# Editing a nanobody against the sulfur carrier ThiS

Our target was ThiS from Verrucomicrobiae, a small sulfur carrier protein of the kind bacteria use in making thiamine.

Here is the target sequence: MTITLNGESREVEGGACPVTELLERLGLAGQPVLVELNGQALLRGEFASQEVTEGAEVEVIRMVAGG

We began with this nanobody of 118 residues: QVQLVESGGGLVQAGGSLRLSCAASGSTFGILFMGWYRQAPGKQRDFLAVINNRGSTDYADSVKGRFTISRDNAKNTAYLQMNSLKVEDTAVYYCAAIEKGKYSPNYWGQGTQVTVSS

Backbone model:
Amino acid sequence: MTITLNGESREVEGGACPVTELLERLGLAGQPVLVELNGQALLRGEFASQEVTEGAEVEVIRMVAGG
Amino acid sequence: QVQLVESGGGLVQAGGSLRLSCAASGSTFGILFMGWYRQAPGKQRDFLAVINNRGSTDYADSVKGRFTISRDNAKNTAYLQMNSLKVEDTAVYYCAAIEKGKYSPNYWGQGTQVTVSS
């Protein structure tokens, strides 16, 4: 499926999936991240219940100090 | 534009408690996350806690169980309740916000000093 990831078009192998699986497909499993999915703010405990579909707008935000 | 103003910092004895507040003003409608960071002298700024606009929270492992983030949506204010404070918690504490469509915190407060004395 094709999504917009941090403002850039990205091809992701496979179809629609929960946010948890999307992060695995992106190599970010277990990383301390926040997610905005189609403008909706998600925290780690919400990832499994939210589905990413074709054309989704996804922002991934690392929780590490940036300064 | 959004302004963040921290308050509630100060001097506290080890083992004590302190509650920080972060008041957001301006065009706050698009704020999706609010969070707390801290920076001790000579150290990097560390993530502590985050809350989304629905009240879900997450914490750094180092403060889980001692610190609690909350928010009052009517006042556009986030709080950090800090319990069982240690000398090592001495730092400048910063409020941060992440606006819809951003990939990192894009609003920061000026910081409030917290000093924990033994």

The site on ThiS lay across several strands, taking in Leu34 to Glu36, Gln40 to Leu42 and Glu59 to Ile61. Around them were loop residues, including Leu43, Met63 and Ala65, and a helical stretch carrying Arg44 and Glu46. Numbering runs sequentially along each chain and follows no antibody scheme.

All the structures and binding changes I will describe came from a computational model, and none was observed in an experiment. Each trial edited the best design so far, which I will call the template, and was judged against it. Edits always refer to the nanobody.

## 1. Y103G

We began in CDR3, where Tyr103 hydrogen-bonded to the backbone of the target's Asn6 and Gly7 and lay against Asn6 and Glu59. The edit Y103G removed that side chain altogether.

The predicted effect was neutral, so the template stayed. Glycine only grazed the target's Ile61, and the nanobody's Phe33 and Lys100 lost touch with the target's Ile61 and Gly39, respectively. For all its contacts, the tyrosine apparently contributed little on balance.

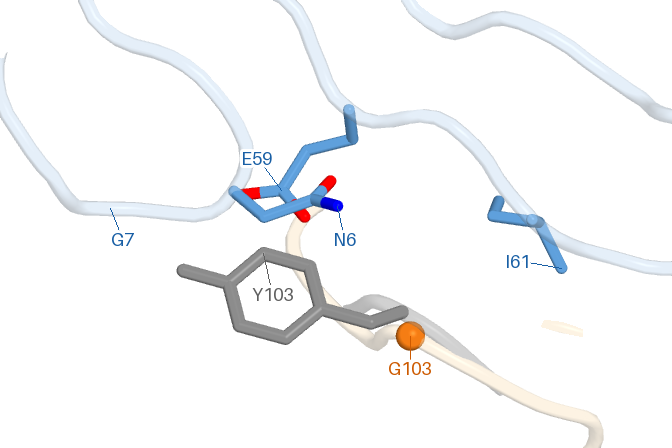
Y103G is shown with Asn6, Gly7, Glu59 and Ile61 of ThiS, with the old side chain in gray, the new residue in orange and target residues in blue. Dashes in these pictures mark polar contacts in a single prediction; the text counts only contacts that most of the models share.

## 2. P105I

Farther along CDR3 sat Pro105, which had no lasting contact with ThiS. The edit was P105I.

This variant was expected to be a stronger binder, and it became the template. Isoleucine made no lasting contact either. Elsewhere, the nanobody's Asp58 settled against the target's Arg44, while its Phe33 drew away from the target's Ile61. Replacing proline frees the backbone and may have let the loop sit differently, but the contacts offer no clear explanation.

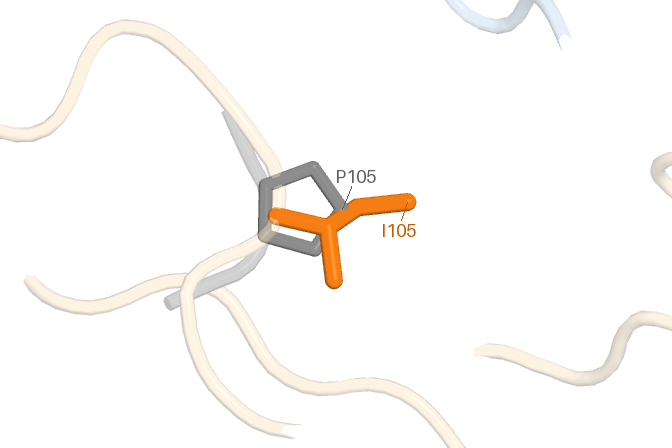
P105I is shown in close-up, with no target residue near enough to be drawn.

## 3. R54L

In CDR2, Arg54 formed a salt bridge with the target's Glu46 and a hydrogen bond to the backbone of its Ala41. R54L put an uncharged, oily side chain there.

The predicted effect was negative, and we kept the template. Leucine found no stable partner on ThiS. It can neither pair with a carboxylate nor donate a side-chain hydrogen bond, which probably accounts for the loss.

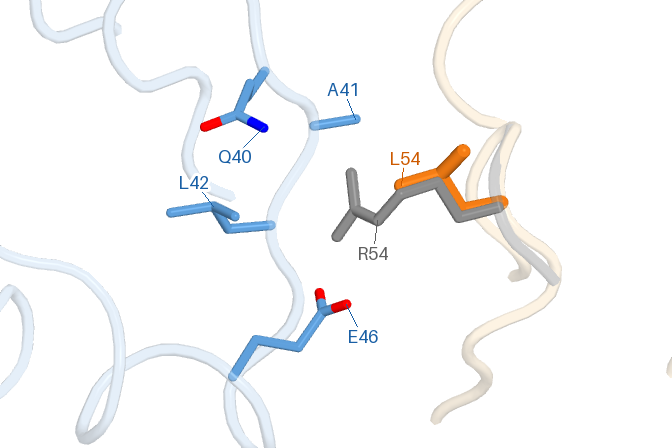
R54L is shown with the target's Gln40, Ala41, Leu42 and Glu46.

## 4. E99S

Glu99, in CDR3, only brushed the target's Glu36. E99S shortened the side chain and took away its negative charge.

Predicted binding hardly moved, and the edit was not kept. Serine had the same faint contact. You might expect some relief from removing one of two neighbouring acids, but they were probably too loosely associated for it to matter.

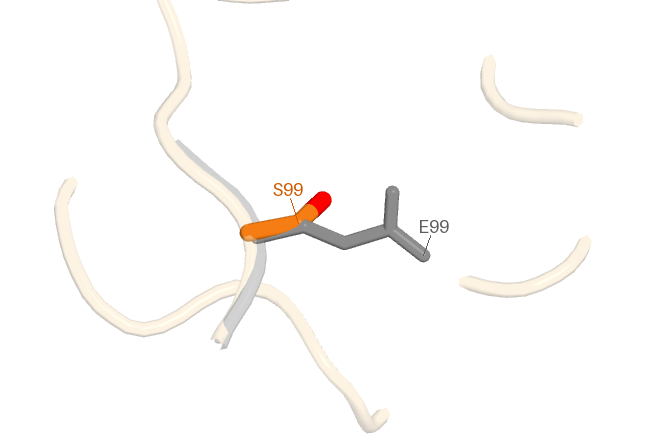
E99S is shown without target residues, since none lies close enough.

## 5. Y103L

We returned to Tyr103, still hydrogen-bonded to the backbone of the target's Asn6 and Gly7 and resting on Asn6 and Glu59. This time the edit was Y103L.

The variant was expected to bind about as well as the template, which remained in place. Leucine stayed against Asn6 and Glu59 but made neither hydrogen bond. Those bonds may have been worth little more than the bonds to water they replaced.

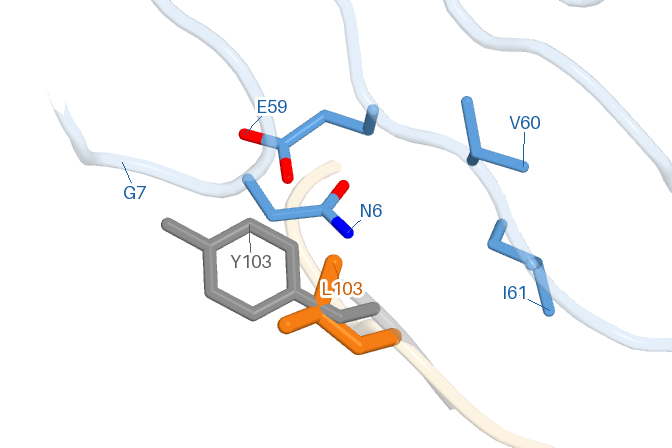
Y103L is shown with Asn6, Gly7, Glu59, Val60 and Ile61 of the target.

## 6. Y103F

Y103F kept the ring that lay on the target's Asn6 and Glu59. It deleted only the hydroxyl, the side chain's means of bonding to the backbone at Asn6 and Gly7.

Again the predicted effect was neutral, and the template stood. Phenylalanine preserved the packing and gave up the hydrogen bonds. This was the cleanest sign that the hydroxyl was dispensable.

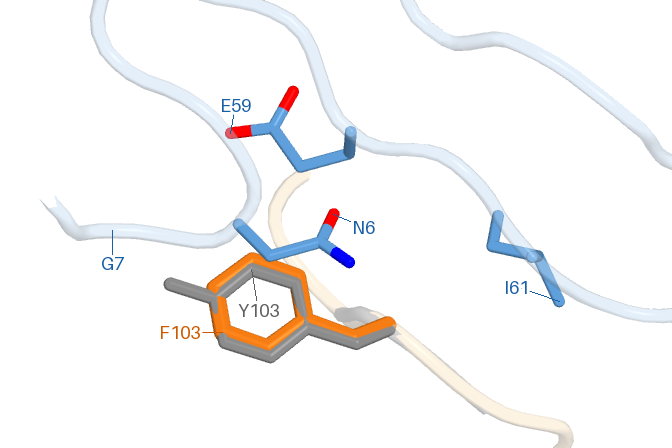
Y103F is shown beside the target's Asn6, Gly7, Glu59 and Ile61.

## 7. D58N and Y59N

Two CDR2 neighbours changed together, through D58N and Y59N. Asp58 had leaned on the target's Arg44 and formed a salt bridge with it, while Tyr59 had just skimmed that arginine.

The result was expected to be a much weaker binder and was dropped. Asn58 made only glancing contact with the target's Leu43 and Met63, and Asn59 had no regular partner. The nanobody's Lys64 was no longer near the like-charged Arg44, but any relief was evidently too small. The lost salt bridge is a plausible cause, although we cannot separate it from the loss of the tyrosine.

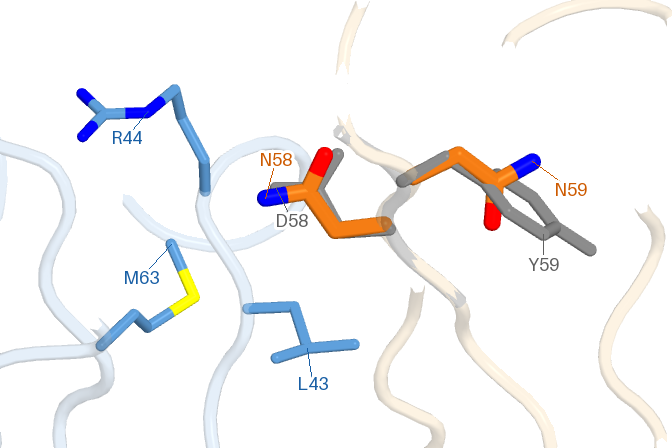
D58N and Y59N are shown with Leu43, Arg44 and Met63 of ThiS.

## 8. I98F

Ile98, near the base of CDR3, made a hydrophobic contact with the target's Ile61. I98F replaced it with a larger, aromatic residue.

Here the predicted effect was negative, so isoleucine stayed. Notice that phenylalanine still touched Ile61 and also reached the target's Leu34. The added contact did not help, perhaps because a broad, rigid ring fitted this space less comfortably than a branched chain.

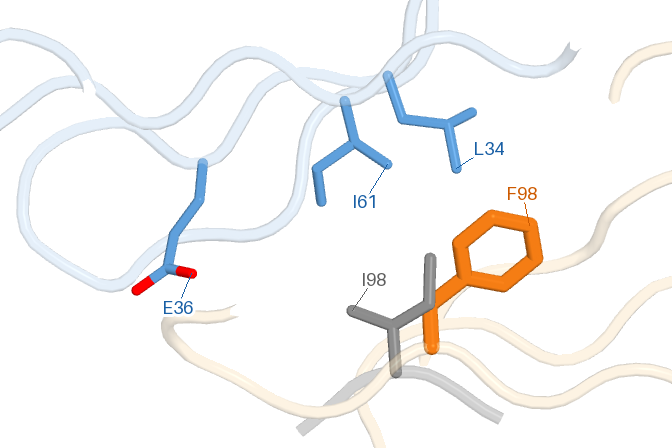
I98F is shown with the target's Leu34, Glu36 and Ile61.

## 9. L32I and Y59F

This trial paired L32I in CDR1 with Y59F in CDR2. Leu32 rested against the target's Glu36 and Ala41, and Tyr59 was at the fringe of its Arg44.

Together they left predicted binding essentially unchanged, and neither was carried forward. Both new residues kept their predecessors' contacts, though the nanobody's Tyr103 lost its hydrogen bond to the target's Gly7. These conservative swaps probably preserved enough shape to be tolerated.

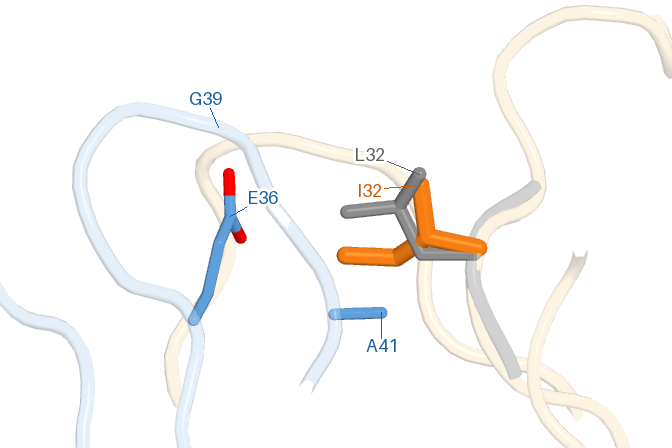
L32I is shown with Glu36, Gly39 and Ala41 of the target.

## 10. R54N

Arg54 reached both the side chain of the target's Glu46 and the backbone of its Ala41. R54N offered a shorter residue, neutral but able to form hydrogen bonds.

The predicted effect was strongly negative, and the template was retained. Asparagine merely grazed the target's Gln40 and Ala41. The nanobody's Val50 also came off the target's Leu43, and its Lys64 moved away from the target's Arg44. With both leucine and asparagine falling short, this position seemed to need arginine's reach, its charge, or both.

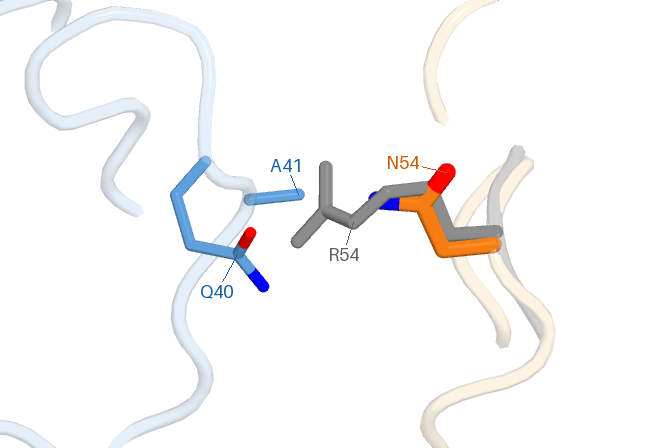
R54N is shown with the target's Gln40 and Ala41, with the old binder laid onto the new pose.

## 11. E99K

E99K reversed the charge of Glu99, the CDR3 residue in faint contact with the target's Glu36.

The variant was expected to be neither a stronger nor a weaker binder, and we left it behind. Lysine also just brushed Glu36, without forming a salt bridge. Opposite charges need a suitable geometry, which this position did not appear to provide.

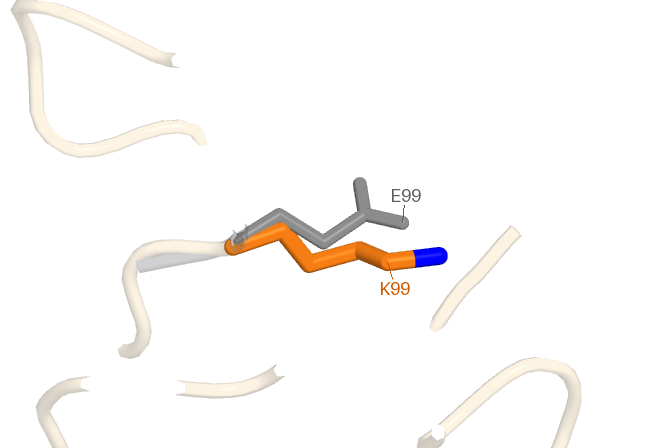
E99K is shown in close-up, with no target residue within drawing range.

## 12. F33E

Phe33, in CDR1, sat among the target's Leu34, Ala41, Leu42 and Leu43. F33E exchanged its ring for a carboxylate.

This design was expected to be a far weaker binder, and it was set aside. The model could not place it on ThiS with confidence, so I have no new contacts to describe. The likely trouble was that a charge on this hydrophobic patch would have to shed water with no partner to compensate.

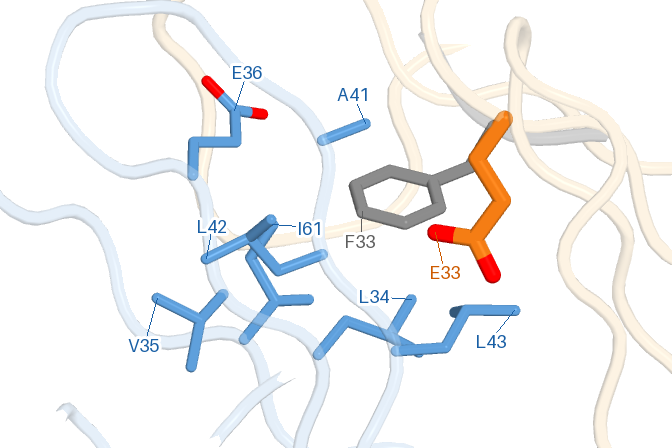
F33E is shown laid onto the earlier design's pose, among target residues including Leu34, Ala41, Leu42 and Leu43.

## 13. S56N and I98T

Next came S56N in CDR2 together with I98T in CDR3. Ser56 had hydrogen-bonded to the target's Glu46, and Ile98 had lain against its Ile61.

For the pair, the predicted effect was negative, and neither edit was kept. Asn56 touched Glu46 without the hydrogen bond. Thr98 still met Ile61, though with a smaller and more polar side chain. Either change could have been costly, and this trial cannot tell us which.

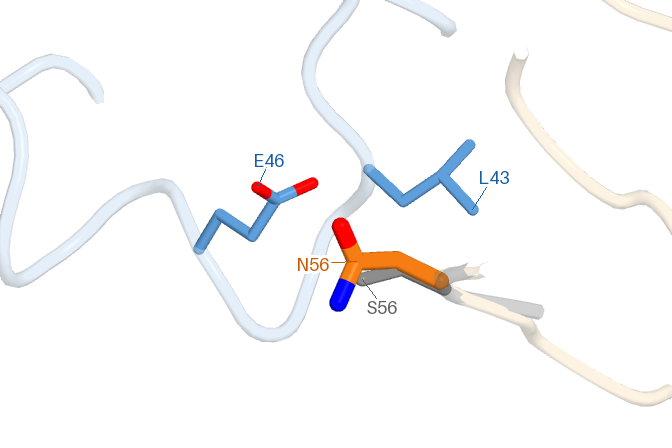
S56N is shown with Leu43 and Glu46 of ThiS.

## 14. F33L

F33L kept position 33 hydrophobic but made it smaller. The old ring covered the target's Leu34, Ala41, Leu42 and Leu43.

A weaker binder was expected, so phenylalanine remained. Leucine held on to Leu34, Ala41 and Leu43 but missed Leu42, and the nanobody's Val50 lost contact with the target's Leu34. The penalty was milder than with glutamate, suggesting that the patch needed a nonpolar partner and was better filled by the ring.

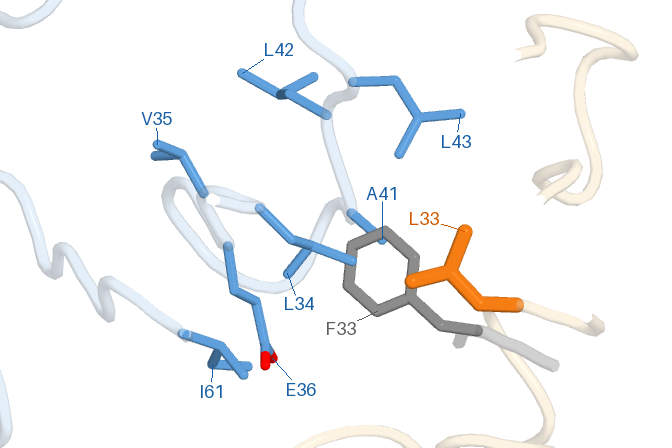
F33L is shown with target residues including Leu34, Ala41, Leu42 and Leu43.

## 15. E99L and Y103R

E99L and Y103R arrived together in CDR3. Glu99 had been on the margin of the target's Glu36, while Tyr103 had touched its Asn6 and Glu59 and bonded to the backbone at Asn6 and Gly7.

Their combined predicted effect was neutral, leaving the template as it was. Leu99 had no persistent contact. Arg103 lay against Asn6, hydrogen-bonded to its backbone and formed a salt bridge with Glu59. Even that bridge brought no net gain, possibly because water competes well at this edge of the site.

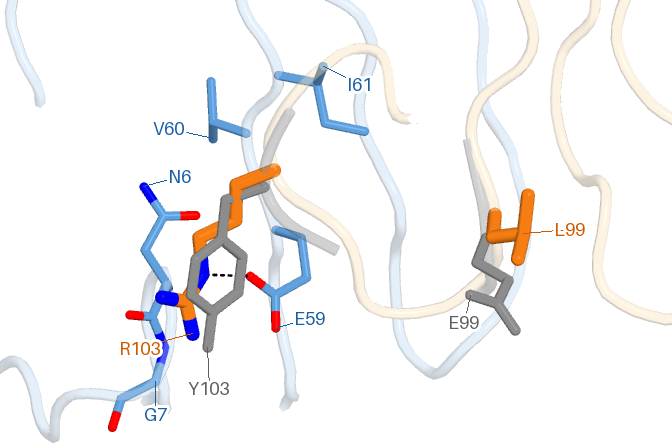
Y103R and E99L are shown with the target's Asn6, Gly7, Glu59, Val60 and Ile61.

## 16. F29S and Y103G

This trial combined F29S in CDR1 with Y103G in CDR3. Phe29 had no regular contact with ThiS, and Tyr103 had its familiar contacts with the target's Asn6, Gly7 and Glu59.

The variant was expected to be a stronger binder, and both edits entered the template. Ser29 did not engage the target, and Gly103 only skimmed its Glu59, Val60 and Ile61. The contacts do not explain the gain. Y103G alone had been neutral, but that was before P105I, so we cannot assign the benefit to either edit.

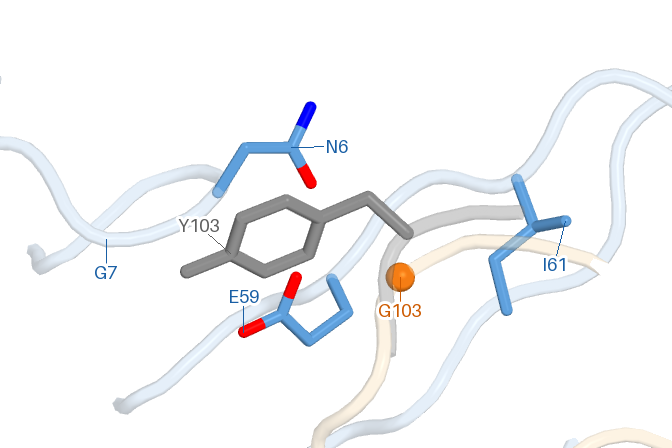
Y103G is shown with Asn6, Gly7, Glu59 and Ile61 of the target.

## 17. D58Y

D58Y changed only the CDR2 aspartate that nestled against the target's Arg44 and paired with its charge.

The predicted effect was negative, and aspartate was retained. Tyrosine lay against Arg44 and reached the target's Met63, but the salt bridge was gone. As in trial 7, removing the acid went with a loss, which suggests that the charge pair mattered more than added surface.

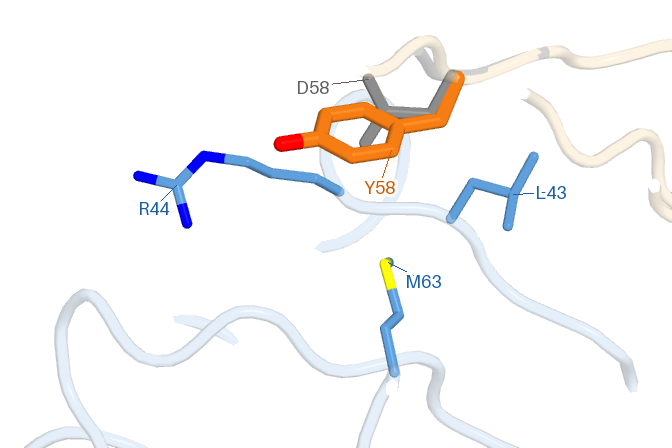
D58Y is shown with the target's Leu43, Arg44 and Met63.

## 18. N52T

Asn52, in CDR2, hydrogen-bonded to the target's Glu46 and to the backbone of its Ala41, and it touched Leu43 as well. N52T introduced a shorter, branched side chain.

The predicted effect was positive, making this the new template. Threonine lost both hydrogen bonds and instead sat against Ala41 and Leu43. The nanobody's Ser56 also came to rest on the target's Leu43, while its Leu32 and Phe33 lost contact with the target's Ala41 and Leu42, respectively. Threonine's methyl group may have suited this nonpolar spot, especially as the nanobody's Arg54 still supplied the polar bonds to Ala41 and Glu46.

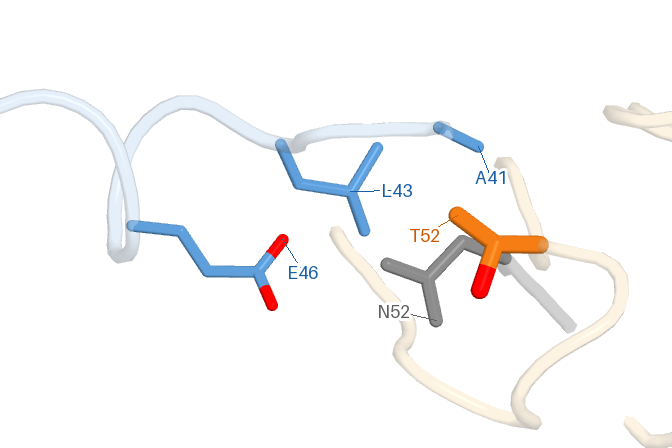
N52T is shown with Ala41, Leu43 and Glu46 of ThiS.

## What ThiS asks of a binder

The best design overall carried F29S, N52T, Y103G and P105I. It was expected to be a much stronger binder than our starting nanobody, though its modelled interface was only moderately confident.

Here is its sequence: QVQLVESGGGLVQAGGSLRLSCAASGSTSGILFMGWYRQAPGKQRDFLAVITNRGSTDYADSVKGRFTISRDNAKNTAYLQMNSLKVEDTAVYYCAAIEKGKGSINYWGQGTQVTVSS

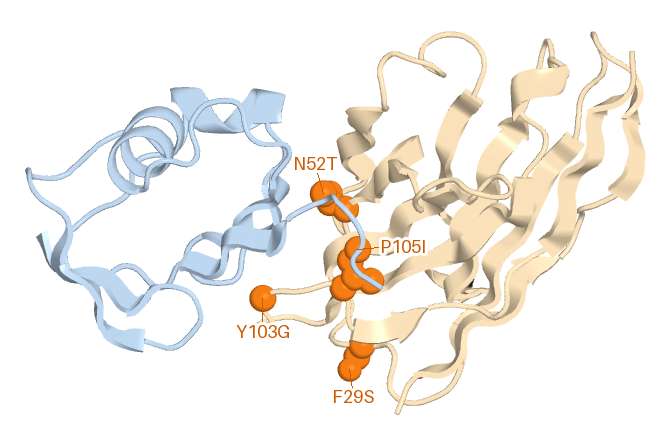
The whole final complex is shown with the target in pale blue, the binder in pale orange and the side chains that differ from the start as orange spheres.

So what did the predictions favor? At the centre, they favored a large nonpolar side chain, the nanobody's Phe33, over the target's Leu34, Ala41 and Leu43. The nanobody's Val50 and Thr52 shared that patch, and its Ile98 met the target's Ile61. Beside this core they favored complementary charges, with Arg54 facing the target's Glu46 and Ala41 backbone, and Asp58 facing the target's Arg44.

The nanobody's Gly101 also made a backbone hydrogen bond to the target's Glu36, and its framework residues Tyr37, Arg45, Phe47 and Trp108 lined the target's Met63 and Ala65. No trial edited those positions, so their worth remained untested.

The predictions argued against an acid or a smaller side chain at nanobody position 33, an aromatic ring at 98, and giving up the charge at 54 or 58. Positions 99 and 103 tolerated very different residues, and a new salt bridge from 103 brought no evident reward. The favored binder covered the hydrophobic patch snugly and kept the salt bridges to the target's Arg44 and Glu46.